The target was a eukaryotic ACB domain-containing protein, or one domain of it, with the sequence: MASDLEKKFKKAVWLIRNGPRQSETSNNTKLKYYAYFKQATEGDVTGTQPWAVQLEARAKYDAWAGVKGMSTDDAMQNYIDLLKQDDANWESHEALTAYKE

The starting design was a 77-residue minibinder with the sequence: SLEEFIRSIVSQIPSKKEKVRFLYELAKATEMRLEELKKNGSGSPEFIRFLEEMLEILIKILKELTSDEFSKKLENN

Predicted structure:
């Protein structure tokens, strides 16, 4: 059974992936969403650091490595908090009418 | 400065596509050299610091020239 936190996290992830894109979201913020999602769903970073010339892969790896040791619940909460910072009323977002828990 | 020198060289390359190719190949070669030196315990500390600074600059400029592609690849992850 999914916790209330896990249910809210899944809804937040769905909205980020399926809602209207925010062209103004910074790369740092995009990487934070990625890092918290990976930490929450897969735990601590695995694999070897990509070469720096591999720009996207390196940035994603380093962002995920930067949250190493964060608990699953903290990662879920941080993801949700980041979304709330970007959209305080995200739970009322029109796009969520399509979301099925 | 080293950055000013590198940007001067890049500015002489006629197209963005060729600038990106030049920066990518030089950054890759620099990073491979650093990896080799660190693995073998060779190279002076001064030379290693120079290569590290060069790599940082090359990656910085490469990110600037490819920023739209980079940003798109980060979306919805």
């Amino acid at each position: 059974m999914a916790s209330d936190l896990e249910k809210k996290f899944k809804k937040a992830v769905w909205l980020i992936r399926n809602g209207p894109r925010q062209s103004e979201t910074s790369n740092n913020t995009k990487l934070k969403y990625y890092a918290y999602f990976k930490q929450a769903t897969e735990g601590d970073v695995t694999g070897t650091q990509p070469w720096a010339v591999q720009l996207e892969a390196r940035a994603k790896y380093d962002a995920w490595a930067g949250v190493k040791g964060m608990s699953t619940d903290d990662a879920m909460q941080n993801y949700i908090d980041l979304l709330k910072q970007d959209d305080a009323n995200w739970e009322s977002h029109e796009a969520l009418t399509a979301y099925k828990e | 400065s080293l950055e000013e020198f590198i940007r001067s060289i890049v500015s002489q390359i006629p197209s963005k596509k060729e600038k990106v190719r030049f920066l990518y190949e030089l950054a890759k070669a620099t990073e491979m050299r650093l990896e080799e030196l660190k693995k073998n315990g060779s190279g002076s500390p001064e030379f290693i610091r120079f290569l590290e600074e060069m790599l940082e600059i090359l990656i910085k400029i490469l990110k600037e020239l490819t920023s739209d592609e980079f940003s798109k690849k980060l979306e919805n992850n």

The site had two parts. A target loop presented Trp51, Ala52 and Val53, followed by helical Leu55 and Arg58, to the binder's second and third helices. The end of the third helix and the binder's tail met a more polar region that included target Arg21, Asn27, Lys30, Glu56 and Lys60, along with Leu31.

All structures and effects described here came from a structure prediction model, and real binding may differ. Every replacement was made in the binder, and each variant was compared with the parent, the best design up to that point.

## Variant 1: Ala27 and Lys28

With glycine in place of Ala27 and proline in place of Lys28, predicted affinity fell. Proline sat closer against target Val53 than lysine had, but binder Tyr24 lost that residue and Ile59 lost target Leu55. Glycine and proline both destabilize helices, so the second helix may have been disturbed.

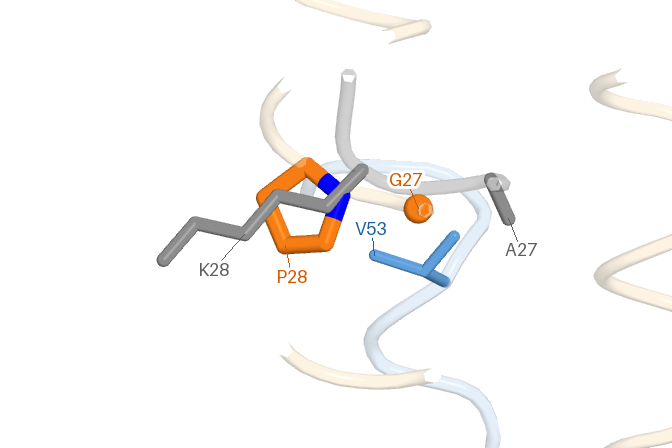
Gly27 and Pro28 near target Val53, with old side chains in gray, new ones in orange and target residues in blue. Dashes in these pictures mark polar contacts in a single prediction; the description keeps to bonds found in a majority of the models.

## Variant 2: Leu55 and Leu74

Valine in place of both Leu55 and Leu74 weakened the modelled interaction. Position 55 gave up a marginal contact with target Ala52. Val74 kept target Lys30 and Leu31 but no longer reached Asn27 or Lys60, suggesting that it was too short for this spot.

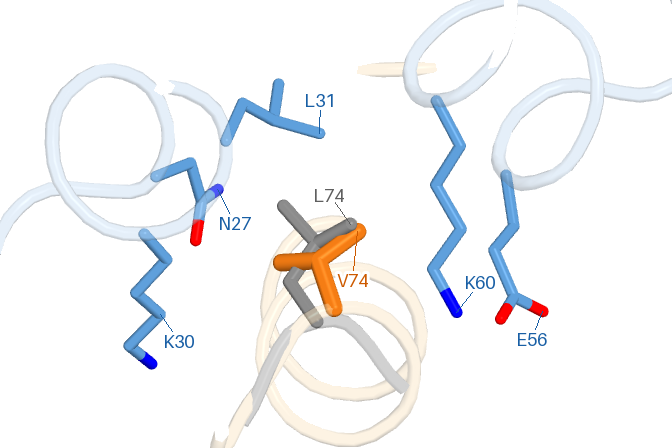
Valine in place of Leu74, with target Asn27, Lys30, Leu31 and Lys60.

## Variant 3: Ala27 and Glu31

Histidine in place of Ala27 and lysine in place of Glu31 had a strongly negative predicted effect, leaving no reliable binding geometry. Glu31 had hydrogen-bonded to the backbone of target Ala52 and Val53 and formed a salt bridge with Arg58. Lysine cannot accept such hydrogen bonds and would repel arginine, although the bulkier histidine may also have contributed.

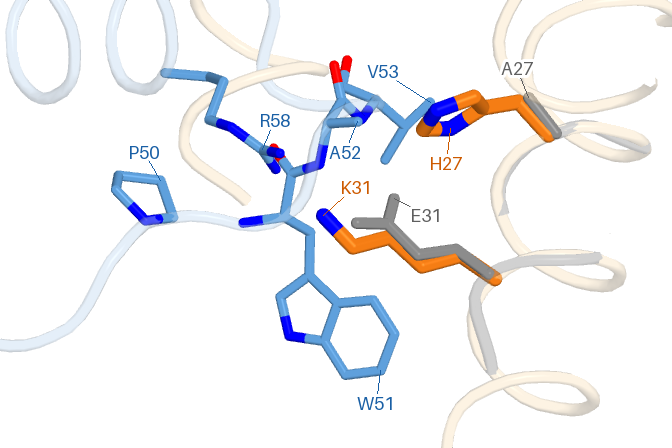
His27 and Lys31 superimposed on the parent's pose, near target Ala52, Val53 and Arg58.

## Variant 4: Ser71 and Asn77

Lysine in place of Ser71 and aspartate in place of Asn77 left predicted affinity essentially unchanged. Position 71 traded hydrogen bonds with target Asn27 and Lys30 for one to the Ser23 backbone. Asp77 formed a salt bridge with target Lys60 but lay near the like-charged Glu56, so gains and losses may have cancelled.

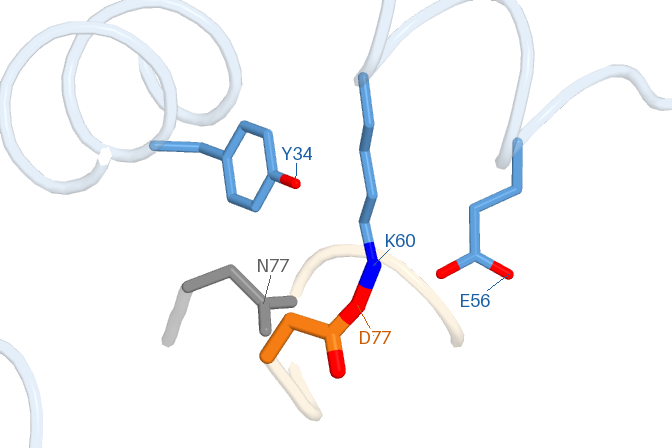
Aspartate in place of Asn77, with target Tyr34, Glu56 and Lys60.

## Variant 5: Leu74 and Glu75

The modelled interaction became weaker with asparagine in place of Leu74 and threonine in place of Glu75. Asn74 hydrogen-bonded to target Glu56 but left Asn27, Lys30 and Leu31, while threonine lost the salt bridges to Arg21 and Lys30. Binder Phe70 and Ser71 also shed contacts. The new polar bond apparently could not cover these losses.

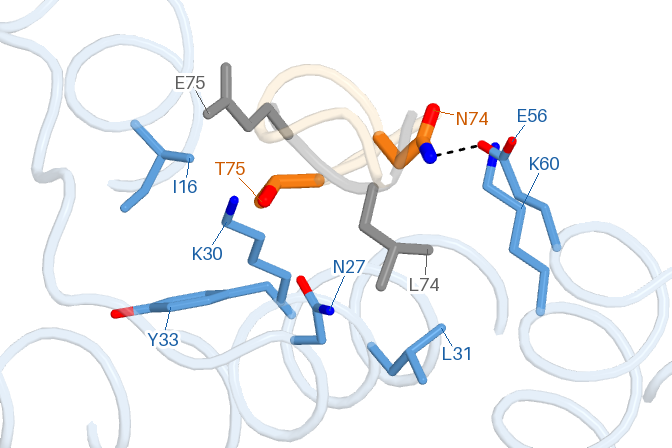
Asn74 and Thr75 among target Asn27, Lys30, Leu31, Glu56 and Lys60.

## Variant 6: Ile59 and Leu74

Predicted affinity fell sharply with glutamine in place of Ile59 and phenylalanine in place of Leu74, and the binder could not be placed with confidence. Ile59 had rested on target Ala52, Val53 and Leu55, a nonpolar surface poorly suited to an amide. The ring at 74 may also have been too large.

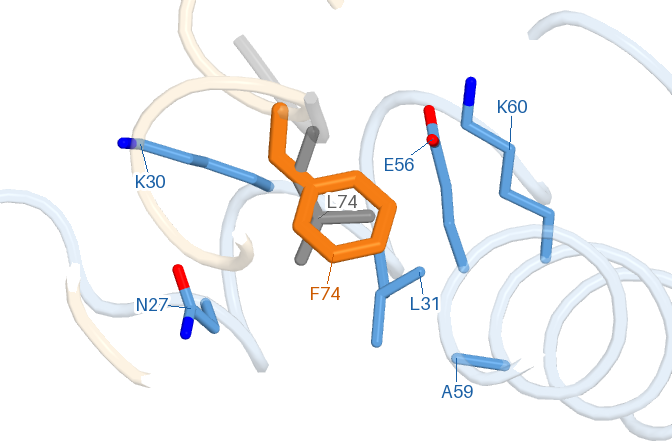
Phenylalanine in place of Leu74, with target Asn27, Lys30, Leu31 and Lys60.

## Variant 7: Glu75 and Asn76

Tryptophan in place of both Glu75 and Asn76 had a neutral predicted effect. Trp75 lay against target Ile16, Arg21, Thr25 and Lys30, Trp76 met Arg21, and binder Ser71 gained a hydrogen bond to Lys30. This broader contact plausibly made up for the glutamate's lost salt bridges.

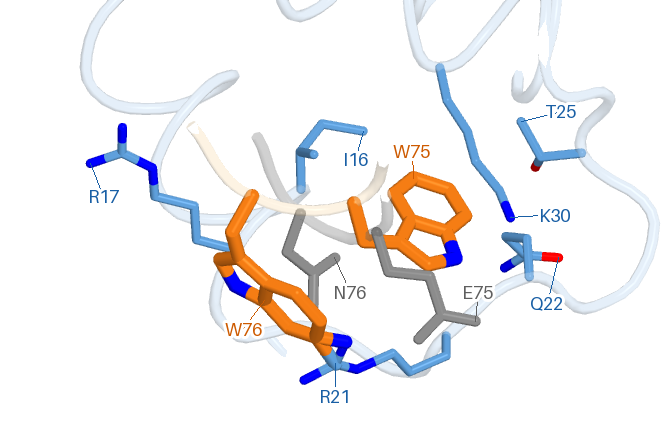
Trp75 and Trp76 with target Ile16, Arg21, Thr25 and Lys30.

## Variant 8: Met32 and Leu55

With alanine in place of Met32 and isoleucine in place of Leu55, the modelled interaction held steady. Alanine still contacted target Trp51, and isoleucine, like leucine, only grazed Ala52. Binder Ala27 settled against target Val53. Methionine's length thus seemed dispensable.

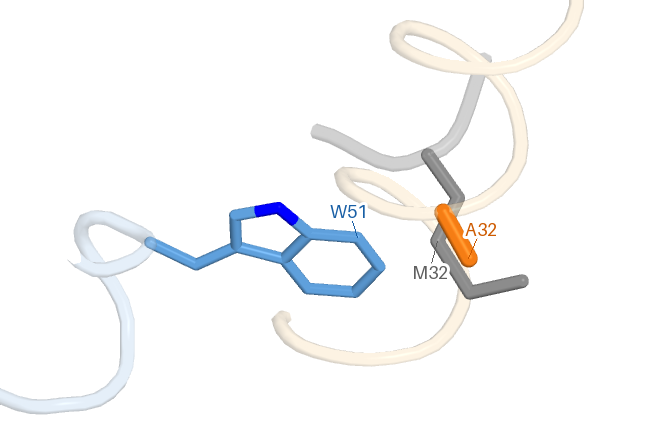
Alanine in place of Met32, beside target Trp51.

## Variant 9: Lys28 and Ser71

The predicted effect of isoleucine in place of Lys28 and tyrosine in place of Ser71 was negative. Ile28 packed on target Val53, and Tyr71 exchanged serine's hydrogen bonds for packing on Asn27, Leu31 and Ala59. However, binder Tyr24 and Leu62 lost their contacts and Glu31 its salt bridge, suggesting that the added bulk shifted the binder.

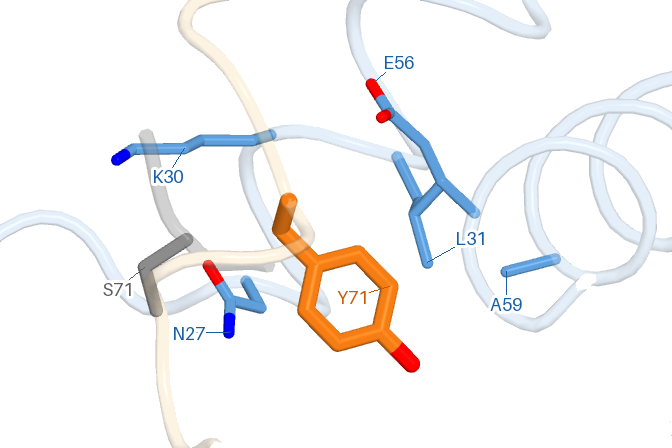
Tyrosine in place of Ser71, with target Asn27, Lys30, Leu31 and Ala59.

## Variant 10: Met32 and Phe70

Phenylalanine in place of Met32 and asparagine in place of Phe70 lowered predicted affinity. Position 32 stayed on target Trp51. Phe70 had covered target Asn27, Leu55, Glu56 and Ala59, whereas the small, polar asparagine merely brushed Asn27 and Leu55, making this the likelier cause.

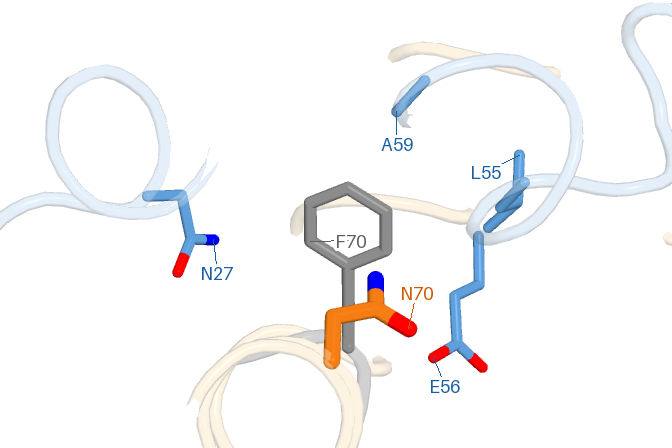
Asparagine in place of Phe70, with target Asn27, Leu55, Glu56 and Ala59.

## Variant 11: Phe70 and Glu75

Arginine in place of Phe70 and methionine in place of Glu75 gave a weaker modelled interaction. Of the ring's partners, arginine retained only target Leu55, so length seemed a poor substitute for a flat hydrophobic face. Met75 still lay on target Lys30 but could form no salt bridges, and a new hydrogen bond from binder Ser71 to Lys30 evidently did not compensate.

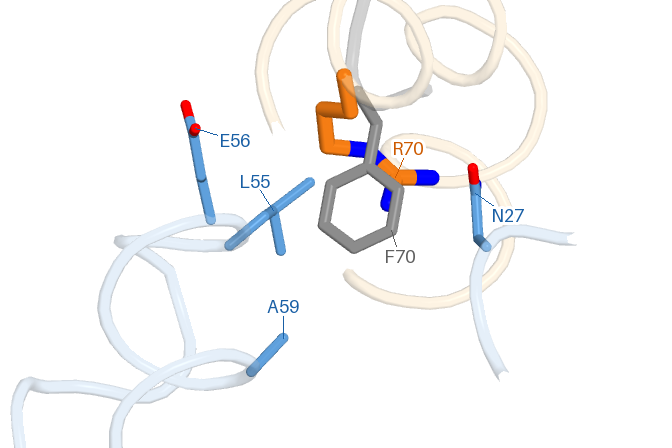
Arginine in place of Phe70, with target Asn27, Leu55, Glu56 and Ala59.

## Variant 12: Met32 and Ile59

With lysine in place of Met32 and leucine in place of Ile59, predicted affinity rose, and this variant became the parent. Lys32 remained on target Trp51, while Leu59 kept Ala52 and Val53 but released Leu55. Binder Ala27 gained packing on target Val53, and Glu75 on Gln22. Lysine can interact favorably with an aromatic ring and leucine suits a helix, but neither was tested alone.

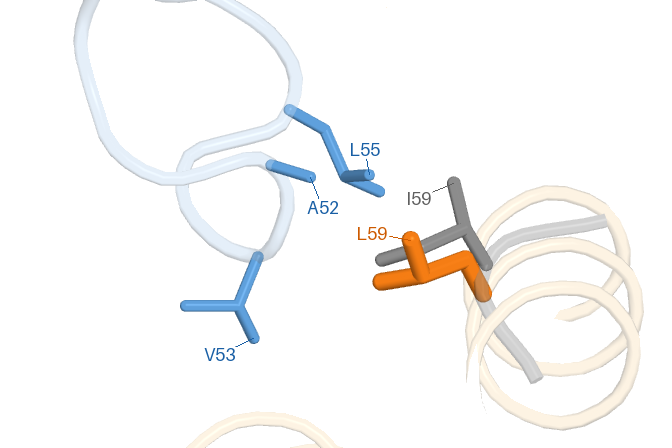
Leucine in place of Ile59, with target Ala52, Val53 and Leu55.

## Variant 13: Tyr24 and Leu59

Phenylalanine in place of Tyr24 and asparagine in place of Leu59 greatly weakened the modelled interaction, and no dependable arrangement emerged. Both original residues had packed on target Val53. Since phenylalanine preserves the ring, suspicion fell on the amide at 59, echoing the earlier glutamine.

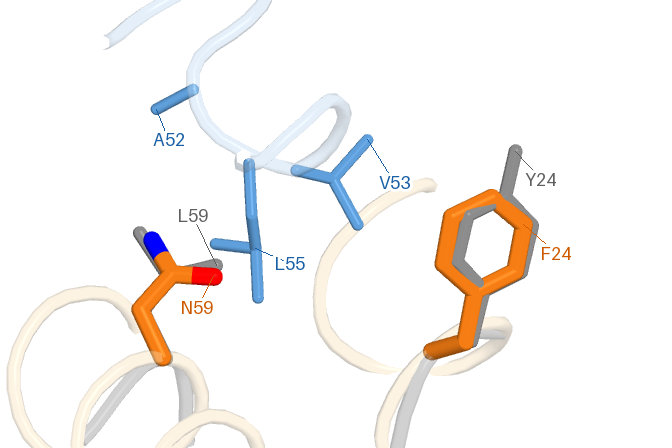
Phe24 and Asn59 superimposed on the parent's pose, near target Ala52, Val53 and Leu55.

## Variant 14: Lys28 and Glu75

Predicted affinity scarcely moved with phenylalanine in place of Lys28 and glycine in place of Glu75. Phe28 extended the contact with target Val53 to Trp51. Glycine gave up the salt bridges to target Arg21 and Lys30, and binder Asn76 lost Arg17 and Gln22. A gain at the ring may have offset a loss at the tail.

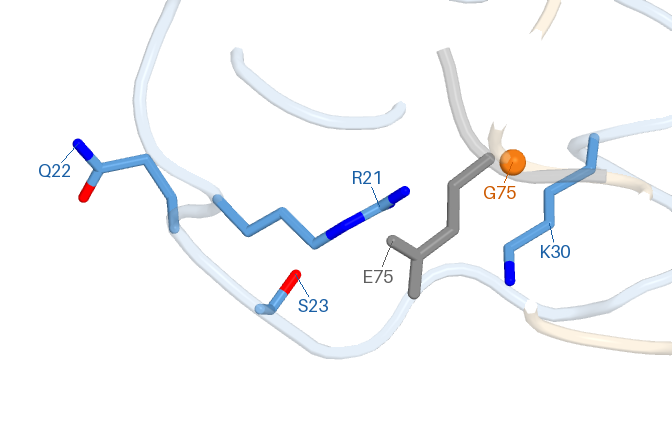
Glycine in place of Glu75, with target Arg21, Gln22 and Lys30.

## Variant 15: Leu62 and Lys73

Tryptophan in place of Leu62 and glutamine in place of Lys73 caused a large fall in predicted affinity. Trp62 reached target Val53 as well as Leu55, but binder Ala27 and Lys28 lost Val53, as though the ring had crowded them out. Gln73 stayed against target Glu56, though without lysine's complementary charge.

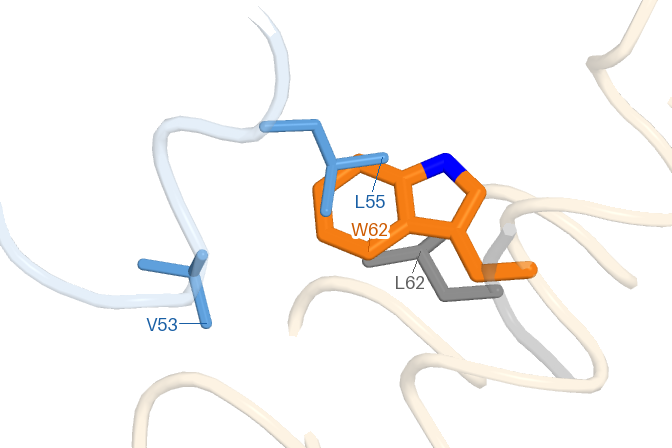
Tryptophan in place of Leu62, with target Val53 and Leu55.

## Variant 16: Thr66 and Glu75

For serine in place of Thr66 and glycine in place of Glu75, the predicted effect was negative. Serine lost a faint contact with target Leu55, and glycine again removed the salt bridges. Binder Asn76 and Asn77 lost contacts, despite new hydrogen bonds from Ser71 to target Lys30 and from Asn77 to Arg17. Without Phe28, the cost of glycine may have gone uncompensated.

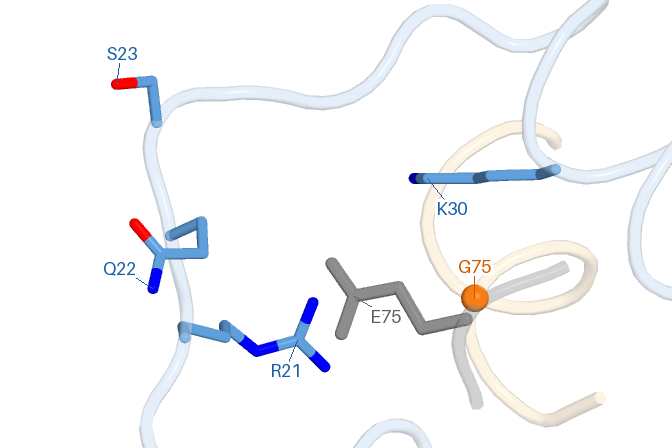
Glycine in place of Glu75, near target Arg21, Gln22, Ser23 and Lys30.

## Variant 17: Ala27 and Glu75

The modelled interaction became much weaker with tryptophan in place of Ala27 and tyrosine in place of Glu75, leaving the binder's placement uncertain. Position 75 had already tolerated a large ring. The likelier problem was therefore at 27, where alanine had fitted closely against target Val53.

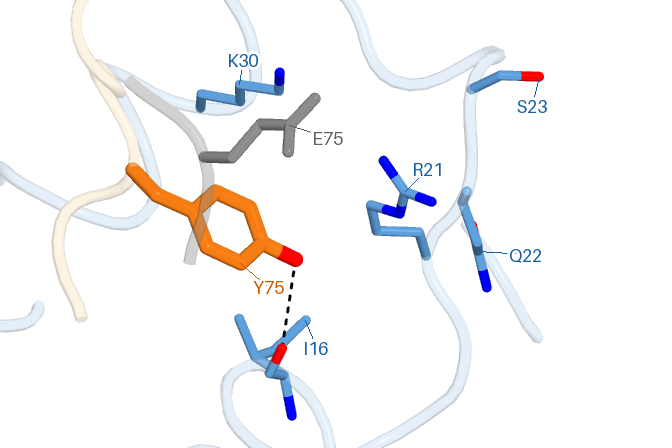
Tyrosine in place of Glu75, with target Ile16, Arg21, Gln22 and Lys30.

## Variant 18: Lys28 and Leu55

Phenylalanine in place of both Lys28 and Leu55 strengthened the modelled interaction, and both replacements were kept. Phe28 again spanned target Trp51 and Val53, this time with binder Glu75 intact. Phe55 reached target Ala52, which leucine had not steadily touched in the parent. Although binder Ala27 lost its packing on Val53, the rings probably covered the nonpolar loop more fully.

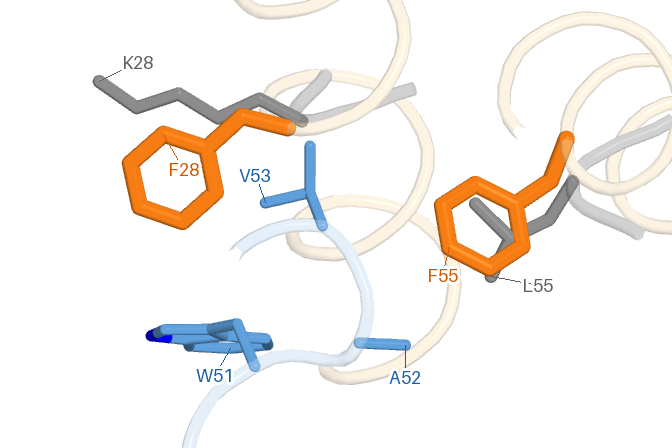
Phe28 and Phe55 with target Trp51, Ala52 and Val53.

## What the predictions favored

Variant 18 was the best design overall, with a confidently modelled interface and predicted affinity far above that of the start. It carried Phe28, Lys32, Phe55 and Leu59, and its sequence was: SLEEFIRSIVSQIPSKKEKVRFLYELAFATEKRLEELKKNGSGSPEFIRFLEEMFEILLKILKELTSDEFSKKLENN

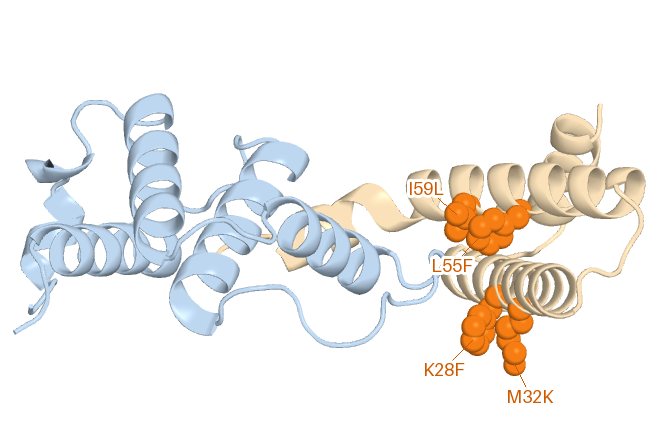
The final complex, with the target in pale blue, the binder in pale orange and side chains that differ from the start as orange spheres.

Because replacements came in pairs, preferences at single positions remained inferences. Around target Trp51, Ala52, Val53 and Leu55, the predictions favored hydrophobic cover: aromatic rings at binder positions 24, 28 and 55, and leucine at 59 and 62. Within that patch they favored keeping Glu31, which engaged the loop's backbone and Arg58. Position 32 was more permissive, with lysine in the best design.

In the polar region, the predictions favored binder Phe70 and Leu74 for packing, with Ser71 hydrogen-bonding alongside and Lys73 beside target Glu56. Glu75 complemented target Arg21 and Lys30, although tryptophans at 75 and 76 did about as well. The changes to avoid were bulk at 27 or 62, glycine and proline within the second helix, a positive charge at 31, polar side chains at 59 or 70, and smaller, larger or polar substitutes for Leu74.